# Designing a minibinder against TnpV

Our target is TnpV, a transposon-encoded protein from Selenomonas. The site we are looking at is helical, with aromatic and aliphatic side chains lying among positively charged lysines and arginines.

Here is the target sequence: MPTGTEHGYWRSICKKYMQEQRADDWRYLLKIGRTDTFLNVVDQKFYEKEYSVPMEEYGVTEELKAKDPMAWIQCYNQVRAQIKERCSRTWKIFAQAMLIYSKRQESKLS

And here is our starting design, a 77-residue minibinder: SQREFANQQLGGLNVKQLKNIIDILEDMISEYEDKKNSSDASEDEAEDAQDVIDFLIFMRDFAKAALAKRKKEDAQQ

Backbone model:
Amino acid sequence: MPTGTEHGYWRSICKKYMQEQRADDWRYLLKIGRTDTFLNVVDQKFYEKEYSVPMEEYGVTEELKAKDPMAWIQCYNQVRAQIKERCSRTWKIFAQAMLIYSKRQESKLS
Amino acid sequence: SQREFANQQLGGLNVKQLKNIIDILEDMISEYEDKKNSSDASEDEAEDAQDVIDFLIFMRDFAKAALAKRKKEDAQQ
């Protein structure tokens, strides 16, 4: 049995969504051999979106870390939770756009 | 990654196929720009659309580079 292909947070929730709620689309991706590439694009995009947030603008600063390390950790975790909430709205729209593109390409070229 | 996805989608296509793909991508970019700029779009919805637009622009630029390369190859035959 090959090892699992799940990596990262966004890949995992996208795979679950596709298998449970978009089974025909998932079957299409399996047929064309592009499940890994599809999921990795979603994961990389939203991981990078999470990481690129300018944490200092949210108060997660070196000054706070030096002054009150526990408050820094709490602020860091709160900001990360907010970023994940924002991304949880967007990743599905992004995945759907990728599917739309893939299907238009196939229709036009076949 | 996006580059790997683009290679799978666009590798090996001829000039006519690449032009068709660029048209699809430009149409989709326009569709999502309209969504982003809609008077009904929230700030969140505009951000969602921009994430899609960025990906589509990457794909379009990749396809344009592939087209130029393929045109150059065809001219040498």

The binder's first helix rests Phe5 against target Thr37 and Val41. Its second runs along the target from Ala97 to Leu109, and its third meets target Phe94, Met98 and several basic residues.

Every verdict on binding is a prediction, with structures and outcomes computed rather than measured. Each trial mutates the running best, initially the starting design, and is compared with it.

## 1. L10N

We begin with L10N, and computed binding falls sharply. Leu10, in the binder's first helix, only grazes target Tyr101 and Gln105, and the asparagine variant cannot be placed reliably. Such light contact explains little; perhaps leucine helps hold the binder's own helices together.

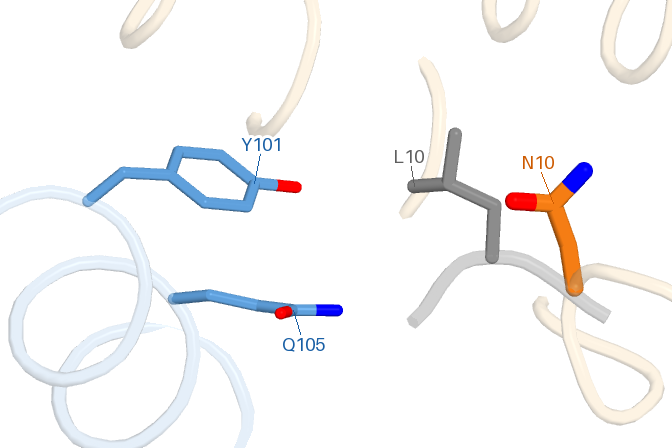
L10N is overlaid on the earlier pose, with the old side chain gray, the new one orange, and target Tyr101 and Gln105 blue. Dashes in these pictures mark polar contacts in a single prediction; only those that persist from model to model count as bonds in the text.

## 2. Q8D

Q8D leaves computed binding about level. In the first helix, binder Gln8 packs against and hydrogen-bonds to target Thr37. Aspartate gives that up for a salt bridge to target Arg34, while keeping a backbone hydrogen bond to the same arginine. The exchange appears even, and Gln8 stays.

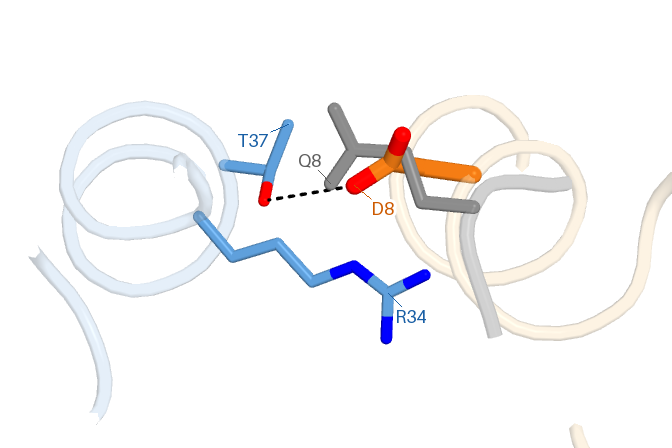
Q8D is shown with target Arg34 and Thr37.

## 3. I21Y, I24E and L25V

Together, I21Y, I24E and L25V bring a large predicted loss. All three alter the binder's second helix, where Ile21 touches target Tyr101, Gln105 and Leu109, Ile24 meets target Arg104 and Lys108, and Leu25 leans on target Tyr101. No dependable pose emerges. Reshaping this hydrophobic face probably spoils its fit, though we cannot single out one mutation.

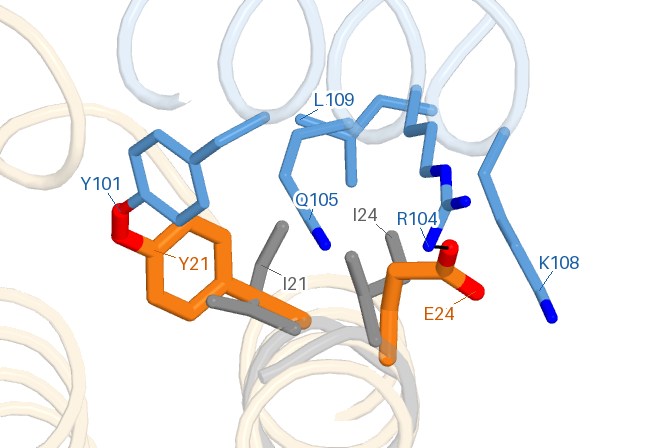
I24E and I21Y appear beside target Tyr101, Arg104, Gln105, Lys108 and Leu109.

## 4. D44A

D44A is predicted to weaken binding greatly. Asp44, in the binder's third helix, lies against target Arg89 and forms a salt bridge with it. Alanine cannot pair with that charge, and the variant's placement is uncertain. The salt bridge may help anchor the starting design.

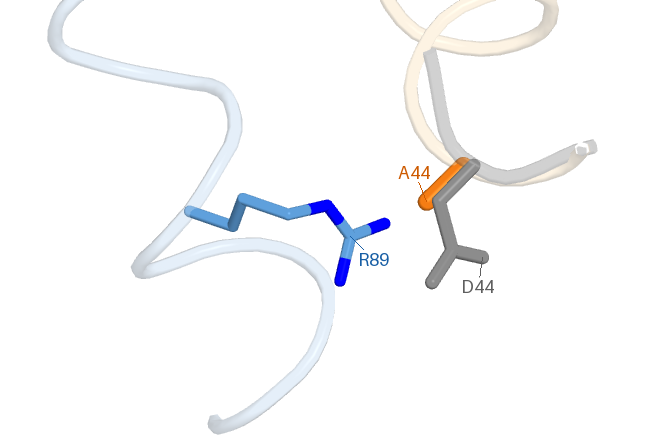
D44A is laid onto the earlier pose beside target Arg89.

## 5. I21F

With I21F alone, computed binding drops steeply. Binder Ile21 fits against target Tyr101, Gln105 and Leu109, whereas phenylalanine yields no trustworthy complex. Both side chains are hydrophobic, so the likely difficulty is the size and shape of the ring, which could apply to the earlier tyrosine too.

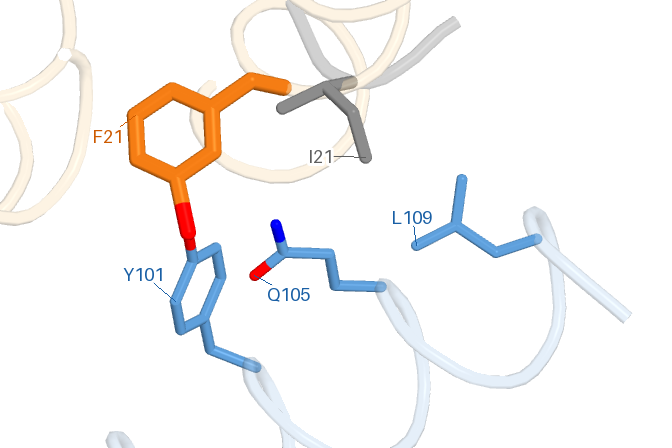
I21F is shown among target Tyr101, Gln105 and Leu109.

## 6. Q2V, E31Q and E47N

Next come Q2V, E31Q and E47N, and the predicted loss is large. Binder Gln2 just brushes target Val41 and Gln44, but binder Glu31 and Glu47 form salt bridges with target Arg104 and Lys49, respectively. The variant has no reliable pose. Replacing two acids with neutral amides is a plausible cause, although the valine may contribute.

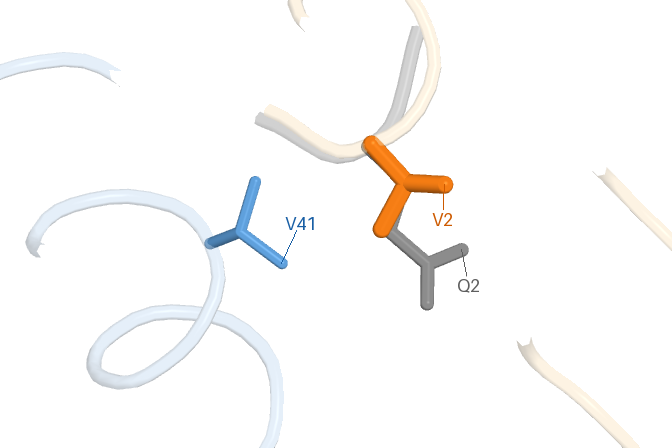
Q2V appears near target Val41.

## 7. I21Y, D44Y and F55L

Combining I21Y, D44Y and F55L sends computed binding far down. The binder again has a ring at position 21 and loses the charge that pairs with target Arg89. Its third helix also trades Phe55, nestled against target Val41, Phe94 and Met98, for a smaller side chain. Any of these could matter, and we have no convincing pose to inspect.

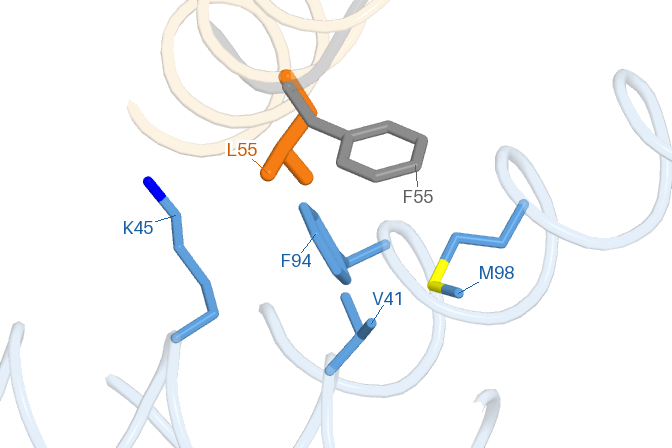
F55L is overlaid on the earlier pose with target Val41, Lys45, Phe94 and Met98.

## 8. E4L, M28G and D44E

E4L, M28G and D44E produce a large predicted loss, with no clear placement. Binder Glu4 hardly reaches target Thr37, while binder Met28 lies against target Ile100, Tyr101 and Arg104. Glycine removes that side chain and tends to destabilize helices. D44E keeps the charge facing target Arg89 but lengthens its reach. I suspect the glycine, though nothing isolates it.

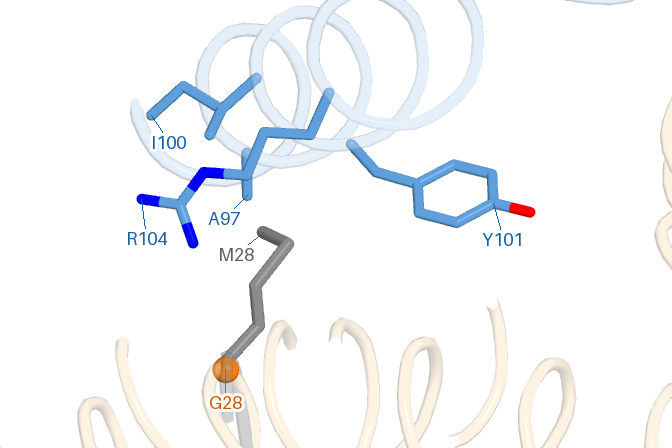
M28G is laid onto the earlier pose with target Ala97, Ile100, Tyr101 and Arg104.

## 9. K19E

K19E is predicted to weaken binding severely. Lys19, in the binder's second helix, has no lasting contact with the target, yet the glutamate variant cannot be positioned with confidence. The contacts do not explain this result.

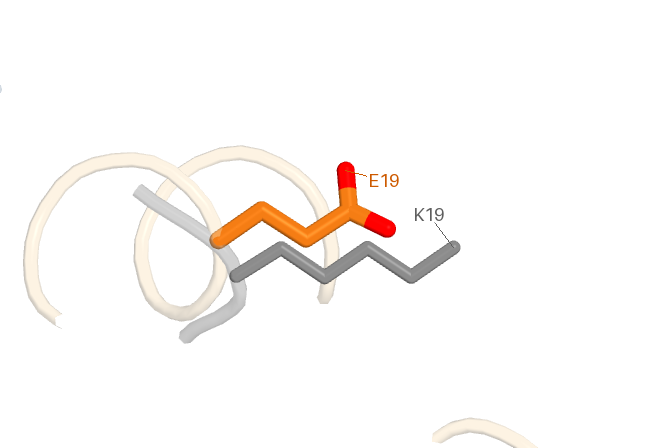
K19E is shown with no target residue close enough to draw.

## 10. Q8K, L10F and Q17E

For Q8K, L10F and Q17E, computed binding goes down heavily. Binder Gln8 sits by target Arg34 and Thr37, Leu10 skims target Tyr101 and Gln105, and Gln17 rests on target Leu109. Lysine might repel the arginine, or phenylalanine might crowd its neighbours, but with combined mutations and an unresolved pose these remain guesses.

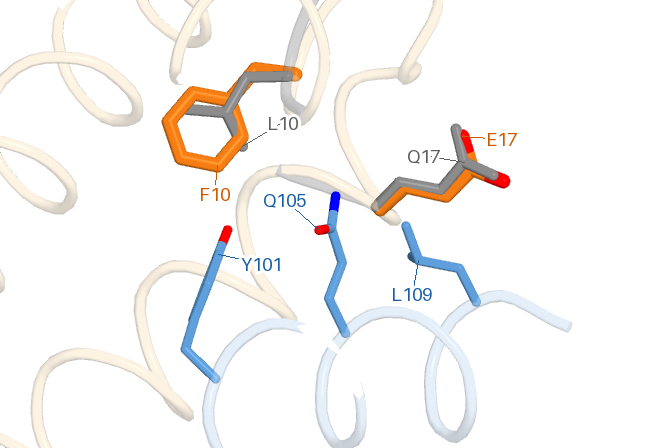
Q17E and L10F are overlaid on the earlier pose near target Tyr101, Gln105 and Leu109.

## 11. E4A

E4A gives a predicted gain and becomes part of the running best. In the binder's first helix, Glu4 makes only glancing contact with target Thr37, and alanine makes no steady contact at all. No new interaction at this position accounts for the gain; alanine's preference for helices may help.

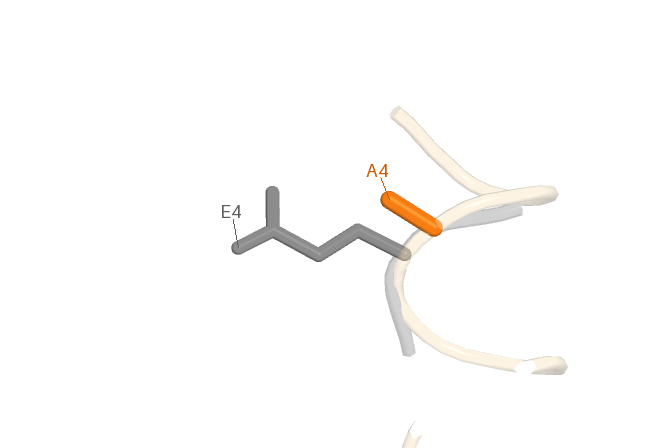
E4A is shown with the old binder laid onto the new pose and no target residue near enough to draw.

## 12. Y32V

Y32V, made on that new running best, brings a large predicted loss. Tyr32, in the binder's second helix, covers target Ala97, and the valine variant finds no dependable pose. Valine may be too short to reach so small a partner, and it is also less suited to helices.

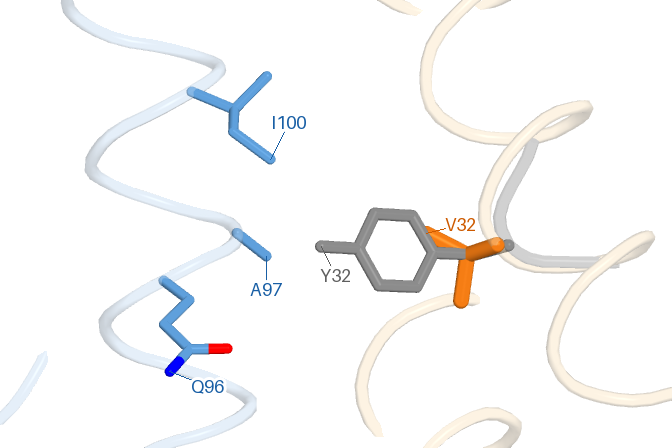
Y32V is laid onto the earlier pose beside target Gln96, Ala97 and Ile100.

## 13. Q9S, M28W and D48K

With Q9S, M28W and D48K, computed binding plunges, and the binder adopts a different pose. Its Met28 touches target Ala97, Ile100 and Tyr101, whereas tryptophan lands on target Val41, Lys45, Phe46 and Phe94. Binder position 9 moves from grazing target Thr37 to meeting Leu99, and position 48 leaves target Thr90 and Ile93. Added bulk or reversed charge may disfavor the original arrangement.

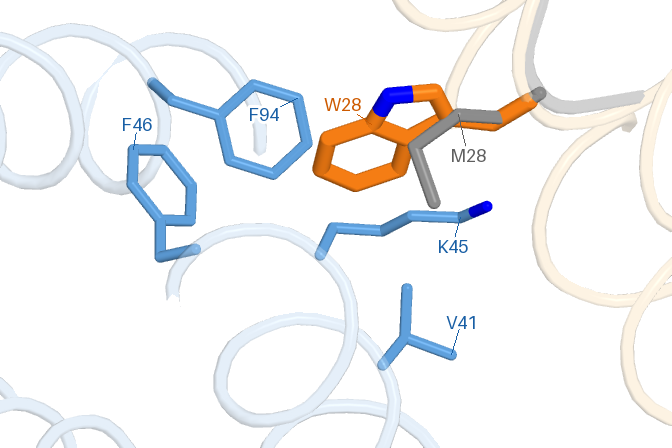
M28W appears with target Val41, Lys45, Phe46 and Phe94, with the old binder laid onto the new pose.

## 14. I24Q

I24Q is predicted to weaken binding substantially. Binder Ile24 lies against target Tyr101, Arg104 and Lys108. Glutamine keeps only the Arg104 packing and hydrogen-bonds to the target backbone at Arg104 and Gln105. Elsewhere, binder Met28 and Tyr32 lose target Ala97, while binder Ser1 picks up target Asn40, Val41 and Gln44. The new contacts apparently cannot repay the lost hydrophobic packing.

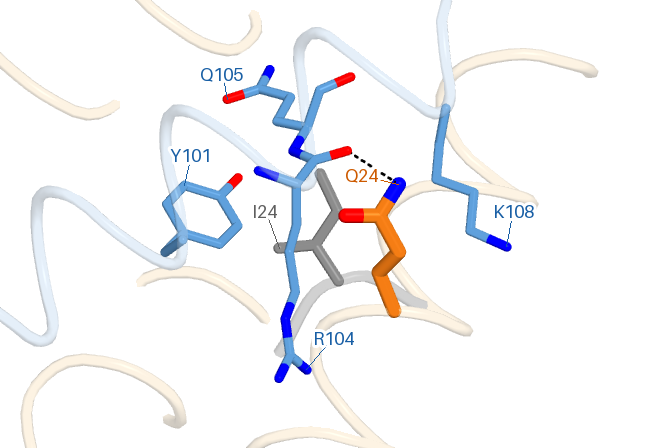
I24Q is shown with target Tyr101, Arg104, Gln105 and Lys108.

## 15. I21N

With I21N, computed binding goes up, and we carry the mutation forward. Binder Ile21 now touches target Gln105 and Leu109; asparagine lets go of Leu109, stays against Gln105, and hydrogen-bonds to target Tyr101 and Gln105. Binder Ser1 gains the same contacts as in the previous trial, and binder Met28 again loses target Ala97. A compact amide seems to suit these polar groups, in a space where rings may be too bulky.

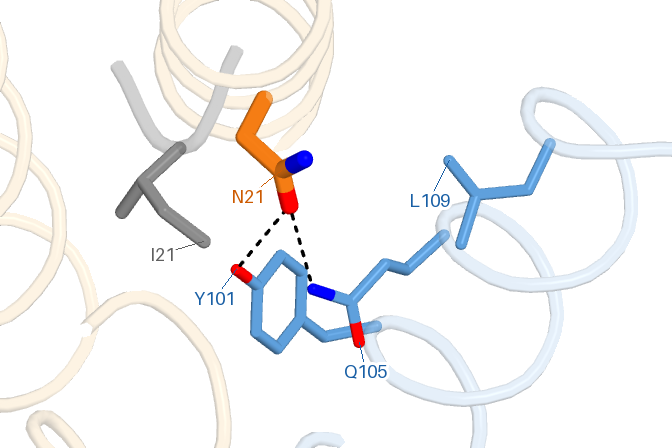
I21N appears among target Tyr101, Gln105 and Leu109.

## 16. A65K

A65K leaves computed binding essentially unchanged and is not kept. Neither alanine nor lysine at this position in the binder's third helix engages the target steadily, which fits the flat result.

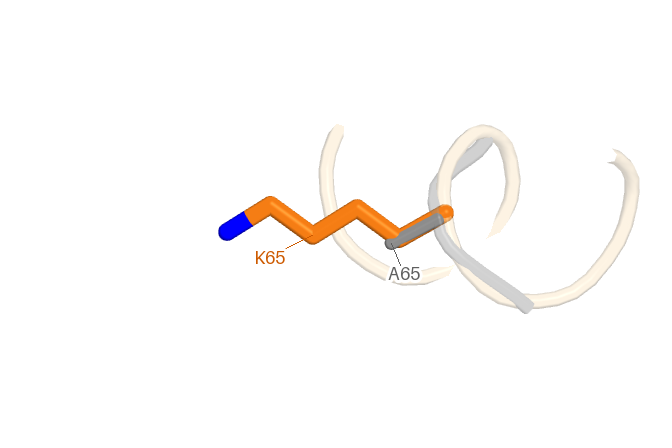
A65K is shown with no target residue within drawing range.

## 17. L18H, D48G and F62Y

L18H, D48G and F62Y are together predicted to strengthen binding, and all are kept. Binder positions 18 and 62 have no steady target contact before or after. In the third helix, binder Asp48 forms a salt bridge with target Arg86, hydrogen-bonds to Thr90, and packs against Thr90 and Ile93; glycine only skims the latter two.

Meanwhile, binder Asp44 and Glu47 gain packing against target Arg89 and Thr90, respectively, and binder Asp51 gains a backbone hydrogen bond to target Lys45. Binder Ser1 and Phe5 shed some packing. Glycine may let the third helix settle differently, but the credit belongs to the mutations as a group.

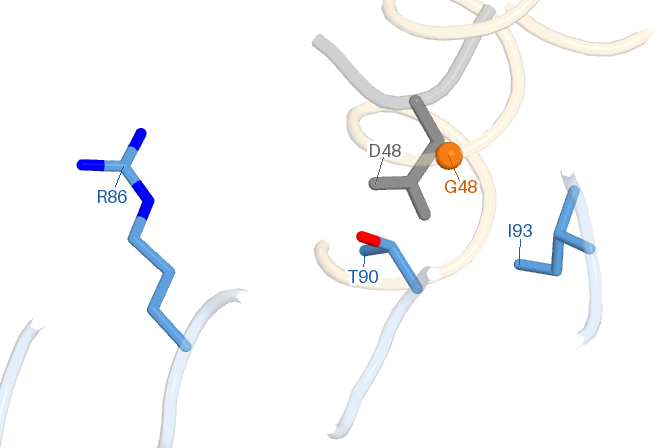
D48G is shown beside target Arg86, Thr90 and Ile93.

## What this target wants from a binder

The overall best carries E4A, L18H, I21N, D48G and F62Y. It shows a large predicted gain over the start, and its interface is modelled with confidence.

Here is its sequence: SQRAFANQQLGGLNVKQHKNNIDILEDMISEYEDKKNSSDASEDEAEGAQDVIDFLIFMRDYAKAALAKRKKEDAQQ

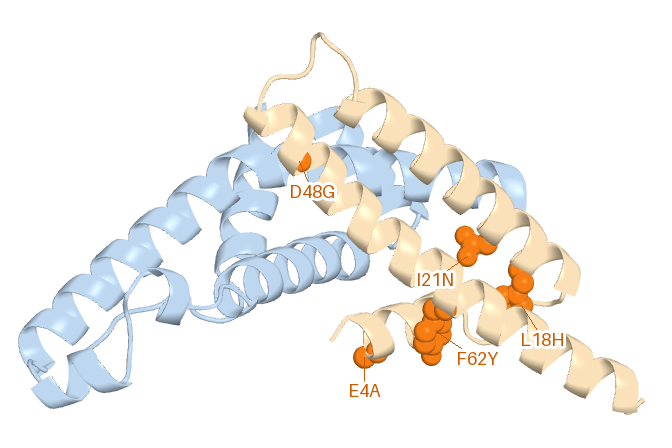
The whole final complex shows the target in pale blue, the binder in pale orange, and side chains that differ from the start as orange spheres.

So what do the predictions favor? First, they favor a hydrophobic face on the binder's second helix: Ile24, Leu25 and Met28 around target Tyr101, and Tyr32 over target Ala97. Single mutations support the choices at positions 24 and 32. Binder Phe5, Val52 and Phe55 extend the modelled packing across target Val41, Phe94 and Met98, though none is tested alone.

Second, they favor a compact hydrogen-bonding side chain at binder position 21, where asparagine keeps its bond to target Tyr101 in the final design.

Third, they favor acids facing the target's basic residues: binder Glu31 by target Arg104, Glu47 and Asp51 by target Lys49, and Asp44 by target Arg89, although that last pair ends up packing without a salt bridge. The acid at binder position 48 is dispensable, at least in the combination tried.

The predictions argue against aromatic rings at binder position 21, glutamine at 24, valine at 32 and alanine at 44. They also counsel care with binder Leu10 and Lys19, where a mutation can bring a large predicted loss despite little or no contact with the target.